The target was the plasmid maintenance system killer protein from Pseudomonadota.

Target sequence: MIRSFRSKGLERFAATGDVSKLSVQNPARLRRILLALDAANRPEQLNIPGLRFHALKGGEKGRYALDASGNWRITFGWDGEDAIDVDLEDYH

Starting binder sequence: MRERVVRVAREMLEEAVRRIRESGGGYTVADALREMKREMARLKREAGGDEEIRDLVQSHTAAFIFSLLEASEEEVDADVEAVRRIARQ

Folding the sequences together gives this model.
Amino acid sequence: MIRSFRSKGLERFAATGDVSKLSVQNPARLRRILLALDAANRPEQLNIPGLRFHALKGGEKGRYALDASGNWRITFGWDGEDAIDVDLEDYH
Amino acid sequence: MRERVVRVAREMLEEAVRRIRESGGGYTVADALREMKREMARLKREAGGDEEIRDLVQSHTAAFIFSLLEASEEEVDADVEAVRRIARQ
Repeated sequence: MIRSFRSKGLERFAATGDVSKLSVQNPARLRRILLALDAANRPEQLNIPGLRFHALKGGEKGRYALDASGNWRITFGWDGEDAIDVDLEDYH
Repeated sequence: MRERVVRVAREMLEEAVRRIRESGGGYTVADALREMKREMARLKREAGGDEEIRDLVQSHTAAFIFSLLEASEEEVDADVEAVRRIARQ
């Protein structure tokens, strides 16, 4: 399950569907990712075709990324059975 | 049992997408998710304490949610709150 968000805009979107604080091109895809992420109990369960799931390196070791929309990625850590510090990042 | 989990998950998704598209609103994304949750719970019970099979079932649960919603994009907007509620169970 998702325990926490880094992005307040993403947290608001997840709770209410309000996309006004986000600049993603495909909010419906973002919703689908968040629902799948909330259903998972291990990060590798997000290794789903189309998401390009991968672990991050260096200063972000212990975090993972999914392709969200355009250059946007969802990043997150993991603790126990929960995703933590879920963020939405513009990645160039 | 691994093969059965994979087969059941794939067949459920194909059937759910077909039924939603063909029903004209009579069979919804929320209906498909409820049915999927029942089937995944049944598979977990049959797995008992087999952690590898239980993890496989959860992997297919996450994949089913994503894939169903992607294939049923137009239908989801009418039932967002129900979909969110079922997915979180």

All structures and binding effects described here were predicted by computation, not measured in a laboratory.

## Variant 1: positions 55 and 62

The binder substitutions Asp55→Tyr + Ala62→Tyr were predicted to be severely damaging, leaving the starting design as the current lead. On binder helix 3, Asp55 had formed a salt bridge with target Arg42, while Ala62 had grazed target Ala36, Ala39, Gln45 and Ile48. The variant could not be placed reliably on the target. Tyrosine may have been too large for the space at 62, but neither substitution was tested alone.

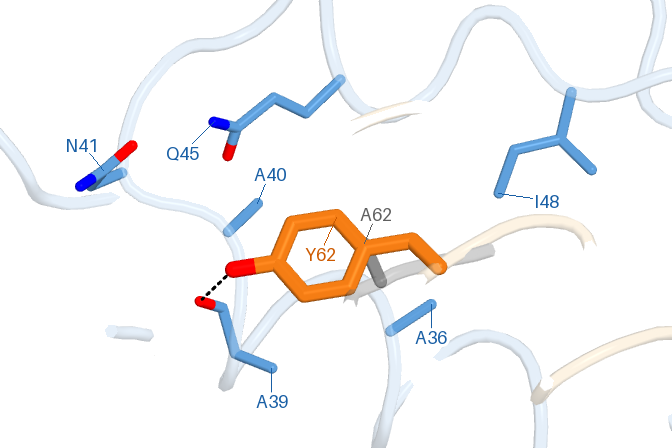
Ala62→Tyr, with the old side chain in gray, the new one in orange, and target residues including Ala36, Ala39, Gln45 and Ile48 in blue. These views use one predicted model apiece and draw its polar contacts as dashes; the discussion ignores those that don't recur across predictions.

## Variant 2: position 80

Val80→Gln, on binder helix 4, was predicted to be neutral and was not kept. The longer glutamine lay against target Arg31, which valine had only brushed, while binder Asp55 lost its packing against target Arg42.

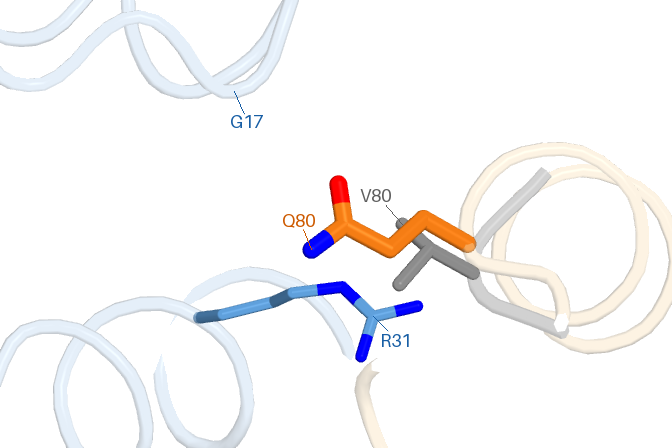
Val80→Gln with target Gly17 and Arg31.

## Variant 3: position 55

Asp55→Ser ranked better and became the current lead. Serine gave up the packing and salt bridge with target Arg42, kept the backbone hydrogen bond to target Gln45, and added another hydrogen bond to that residue. A small hydroxyl side chain apparently suited this loop of the target better than a charge, perhaps because burying a carboxylate costs favorable interactions with water.

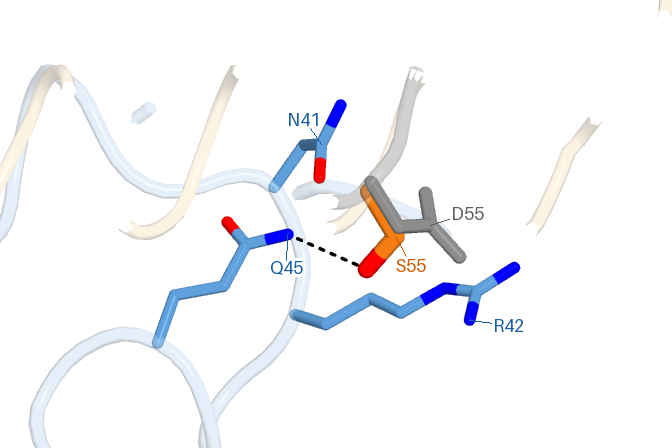
Asp55→Ser with target Asn41, Arg42 and Gln45.

## Variant 4: position 63

With Ala63→Trp, the design was predicted to bind far better, and the substitution was carried forward. Both side chains met target Ile48 from helix 3, so no new partner explained the gain. The broad indole ring probably covered more of that hydrophobic residue than a methyl group could.

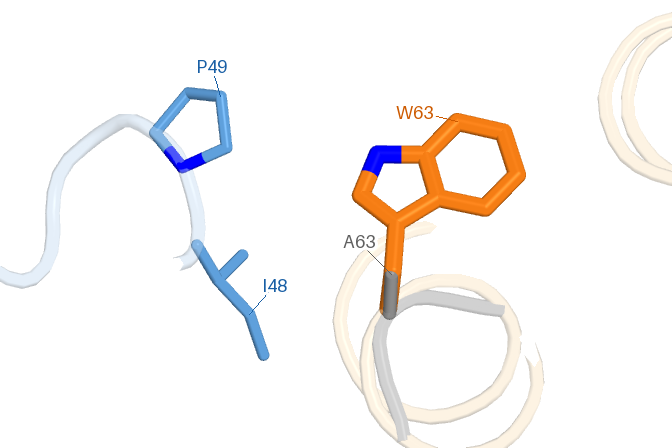
Ala63→Trp beside target Ile48 and Pro49.

## Variant 5: positions 65 and 70

Ile65→Ala + Glu70→Gln ranked far worse and was discarded. In the current lead, these helix 3 residues rested against target Leu35 and Arg32, respectively. The variant gave no dependable model of the complex. Lost hydrophobic bulk, lost negative charge near an arginine, or both could have been responsible.

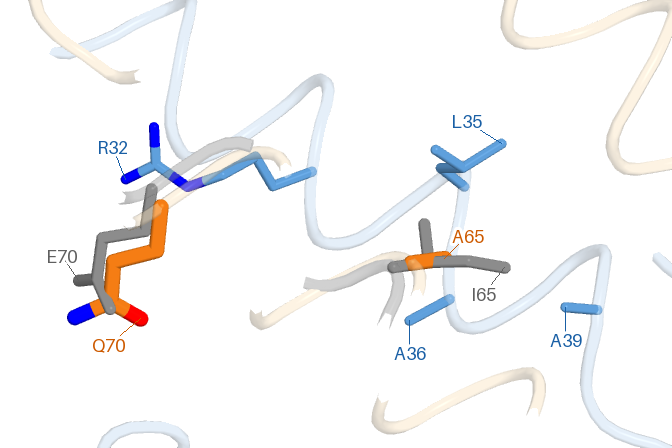
Ile65→Ala + Glu70→Gln with target Arg32, Leu35, Ala36 and Ala39.

## Variant 6: position 70

Glu70→Asp was predicted to be strongly deleterious, so glutamate stayed. Aspartate preserved the contact with target Arg32 and even formed a salt bridge to it, so the contacts did not explain the result. Keeping the charge was evidently insufficient, and glutamate's extra length may have mattered.

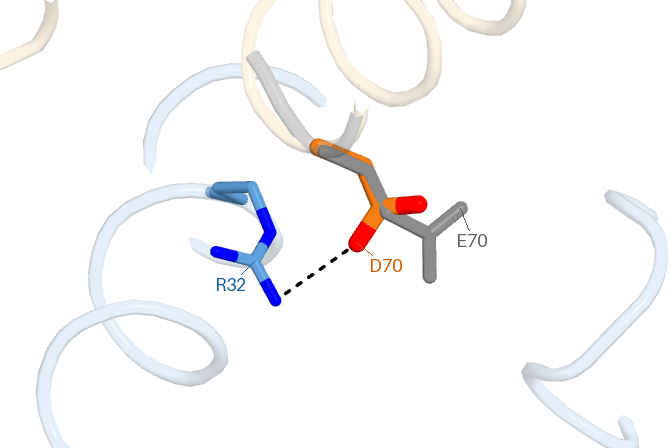
Glu70→Asp beside target Arg32.

## Variant 7: positions 61 and 80

Thr61→Ile + Val80→Ile was predicted to be beneficial, and both substitutions entered the current lead. On helix 3, Thr61 had lacked a consistent partner, whereas Ile61 lightly touched target Ala39. Val80 by now lay against target Arg31, and Ile80 did likewise. Both substitutions added nonpolar surface, but this comparison could not divide the credit.

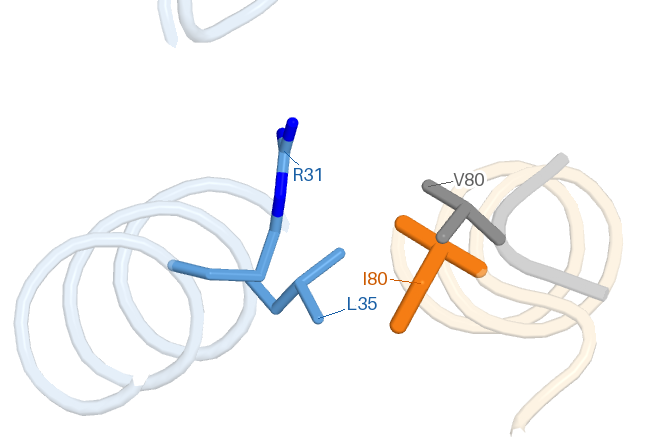
Val80→Ile with target Arg31 and Leu35.

## Variant 8: position 55

The Ser55→Glu variant was predicted to bind worse and was set aside. Glutamate exchanged the hydrogen bond to target Gln45 for packing and a salt bridge with target Arg42. Elsewhere, binder Gln58 gained contact with target Asn41, and binder Ala62 lost contact with target Ala36. Serine had now outranked both acidic residues, suggesting that its hydrogen bond was worth more here than an ion pair.

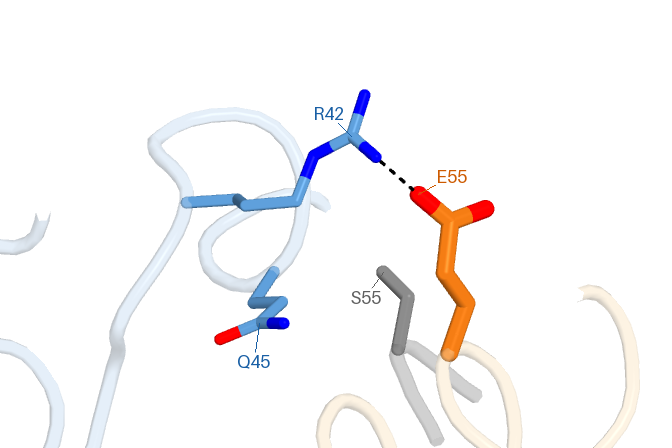
Ser55→Glu with target Arg42 and Gln45.

## Variant 9: positions 83 and 84

Val83→Asn + Arg84→Val ranked far worse, and neither substitution was retained. Both original helix 4 residues had leaned on target Leu35. Val84 still did, but the polar Asn83 found no steady partner. The binder shifted, bringing its Glu52 and Ser55 into contact with target Arg42, while its Ala62, Ile80 and Arg88 lost contact with target Ala36, Arg31 and Met1, respectively. Poorer hydrophobic cover of the target leucine was a plausible cause, though either substitution could have contributed.

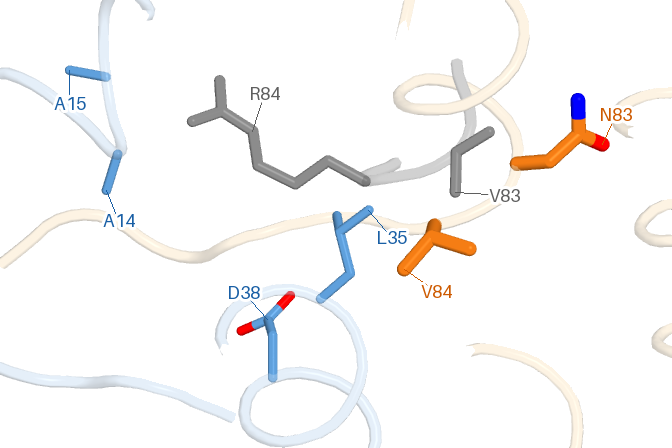
Val83→Asn + Arg84→Val with target Ala14, Ala15, Leu35 and Asp38.

## Variant 10: positions 59 and 66

Ser59→Asn + Phe66→Trp, both on helix 3, was predicted to be highly damaging and was dropped. Phe66 had nestled among target Arg32, Ile33, Ile48 and Leu51, and tryptophan kept these partners while adding target Arg29. Asn59 made lighter contact with target Gln45 than serine had.

New contacts appeared at binder Ala62, Leu69 and Glu73. However, binder Ser55 lost its hydrogen bond to target Gln45, and binder Gln58 lost both its packing there and its hydrogen bond to the backbone of target Ala39. Either larger side chain might have disturbed this polar network.

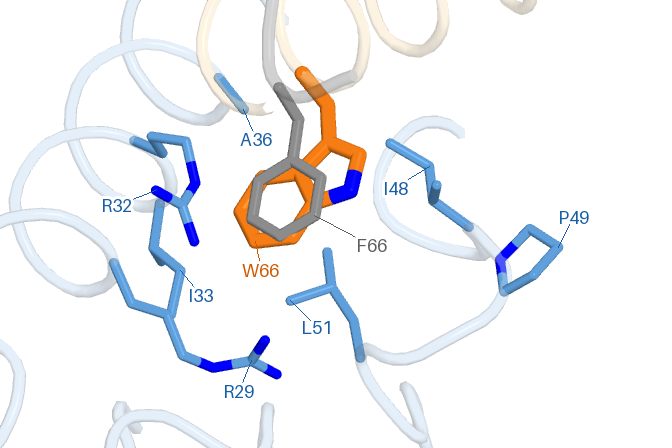
Phe66→Trp among target residues including Arg29, Arg32, Ile33, Ile48 and Leu51.

## Variant 11: position 80

The reversion Ile80→Val ranked worse, so the current lead kept isoleucine. Valine still met target Arg31, but binder Ala62 lost contact with target Ala36 as binder Gln58 gained it with target Asn41. Because Ile61 remained, this variant isolated a predicted benefit of Ile80, whose extra carbon may have fitted better along the arginine's nonpolar stem.

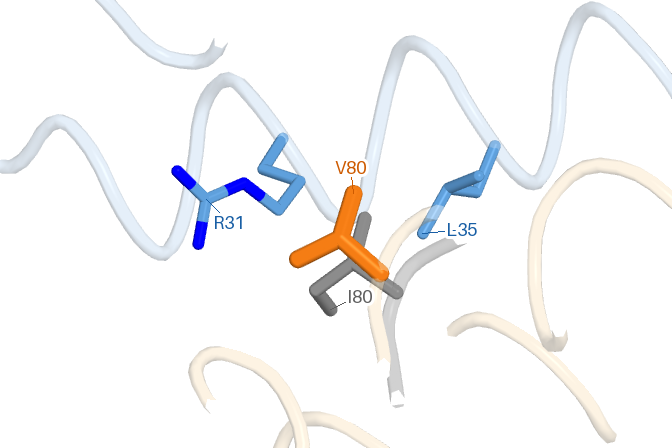
Ile80→Val with target Arg31 and Leu35.

## Variant 12: position 66

Phe66→Leu was predicted to be deleterious and was not adopted. Leucine still touched target Arg32, Ile33 and Leu51 but no longer reached target Ile48. Spanning this largely hydrophobic patch seemed to require the reach of an aromatic ring.

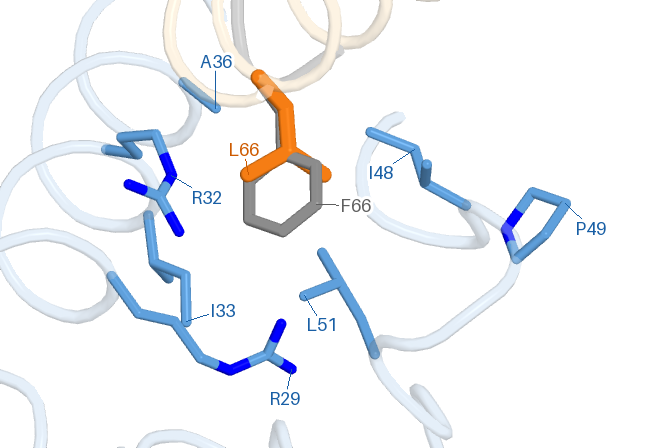
Phe66→Leu among target residues including Arg32, Ile33, Ile48 and Leu51.

## Variant 13: positions 65 and 84

With Ile65→Asn + Arg84→Tyr, the design was predicted to bind far worse, and the current lead stood. Both original residues had contacted target Leu35, and no trustworthy arrangement emerged for the variant. Polar asparagine would be a poor partner for leucine, and tyrosine might have crowded the site, but their effects could not be separated.

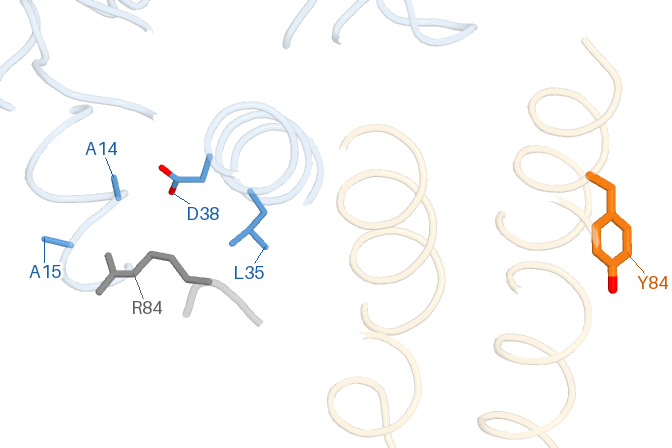
Arg84→Tyr, overlaid on the earlier design's pose, with target Ala14, Ala15, Leu35 and Asp38.

## Variant 14: positions 59 and 80

Ser59→Thr + Ile80→Val ranked far worse and was discarded. The new residues kept their respective contacts with target Gln45 and Arg31, and the changes elsewhere matched those of Ile80→Val alone. The steeper decline therefore pointed to an added cost from Thr59. The contacts did not explain it, although threonine's branched side chain is generally less comfortable in a helix.

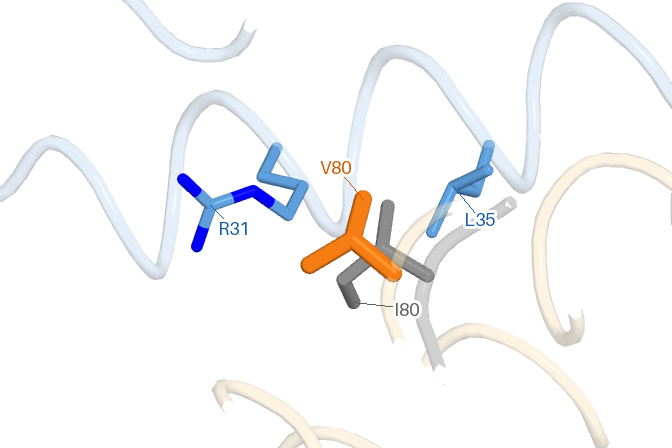
Ile80→Val beside target Arg31 and Leu35.

## Variant 15: position 70

Glu70→Phe was predicted to be severely damaging and was not kept. Glutamate had lain against target Arg32, whereas the variant's placement was too uncertain to assign contacts. A rigid, uncharged ring probably suited this arginine-rich part of the target less well than a long, flexible acid.

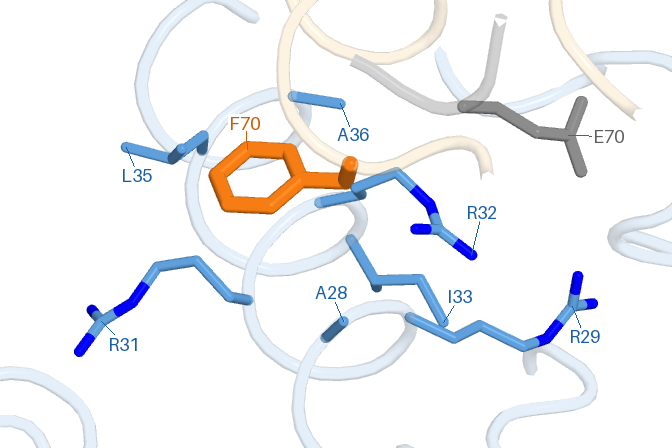
Glu70→Phe, overlaid on the earlier design's pose, with target residues including Arg29, Arg31 and Arg32.

## Variant 16: positions 28 and 66

Thr28→Ser + Phe66→Tyr was predicted to be tolerated, ranking about level with the current lead without replacing it. Position 28, in a binder loop, had no lasting target contact in either form. Tyr66 preserved phenylalanine's contacts and added a hydrogen bond to target Arg29, with no evident net benefit.

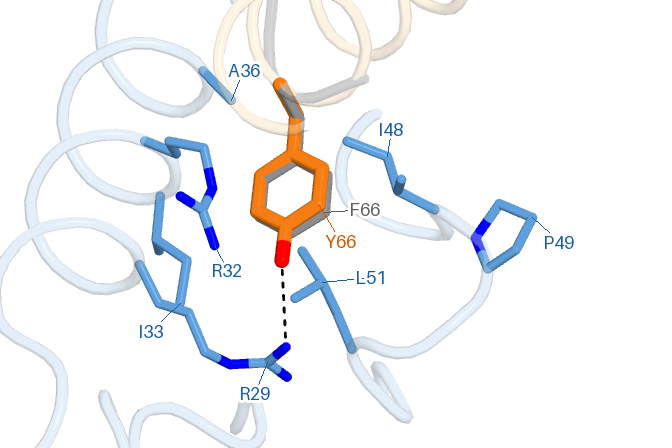
Phe66→Tyr among target residues including Arg29, Arg32, Ile33, Ile48 and Leu51.

## The final design

The best design was variant 7, which carried Asp55→Ser + Thr61→Ile + Ala63→Trp + Val80→Ile. It was predicted to bind far better than the starting design, and its interface was modelled with confidence.

Final binder sequence: MRERVVRVAREMLEEAVRRIRESGGGYTVADALREMKREMARLKREAGGDEEIRSLVQSHIAWFIFSLLEASEEEVDADIEAVRRIARQ

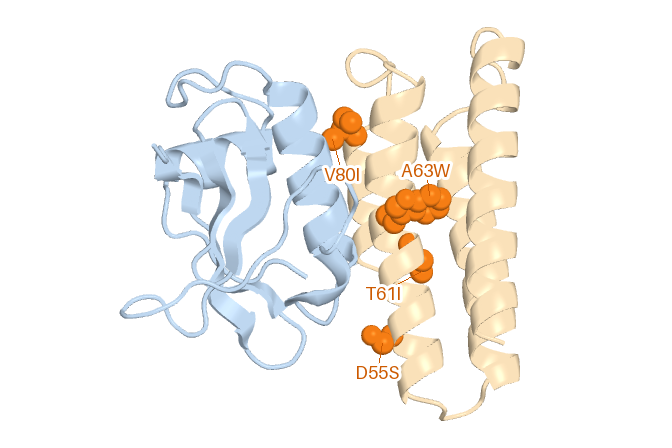
The final complex, with the target in pale blue, the binder in pale orange, and side chains that differ from the start as orange spheres.

## What the predictions favored

The predictions favored hydrophobic cover from binder helices 3 and 4. Trp63, against target Ile48, brought the largest gain. Position 66 suited phenylalanine, or apparently tyrosine, spanning target Arg32, Ile33, Ile48 and Leu51. Binder Ile65, Val83 and Arg84 surrounded target Leu35, and isoleucine outranked valine at binder position 80 beside target Arg31.

Among the binder's polar residues, the predictions preferred serine at 55, hydrogen bonded to target Gln45, serine over threonine at 59, and glutamate at 70 beside target Arg32. Binder Gln58 hydrogen bonded to the backbone of target Ala39, and binder Glu75 and Arg88 formed salt bridges with target Arg32 and Asp38, respectively, though these positions were never varied.

The predictions disfavored acids at binder position 55, leucine at 66, and aspartate or phenylalanine at 70. Paired substitutions also cautioned, less conclusively, against bulk at 62, tryptophan at 66, and small or polar replacements around target Leu35. An added salt bridge or hydrogen bond did not by itself ensure better predicted binding, and side-chain fit appeared to matter more.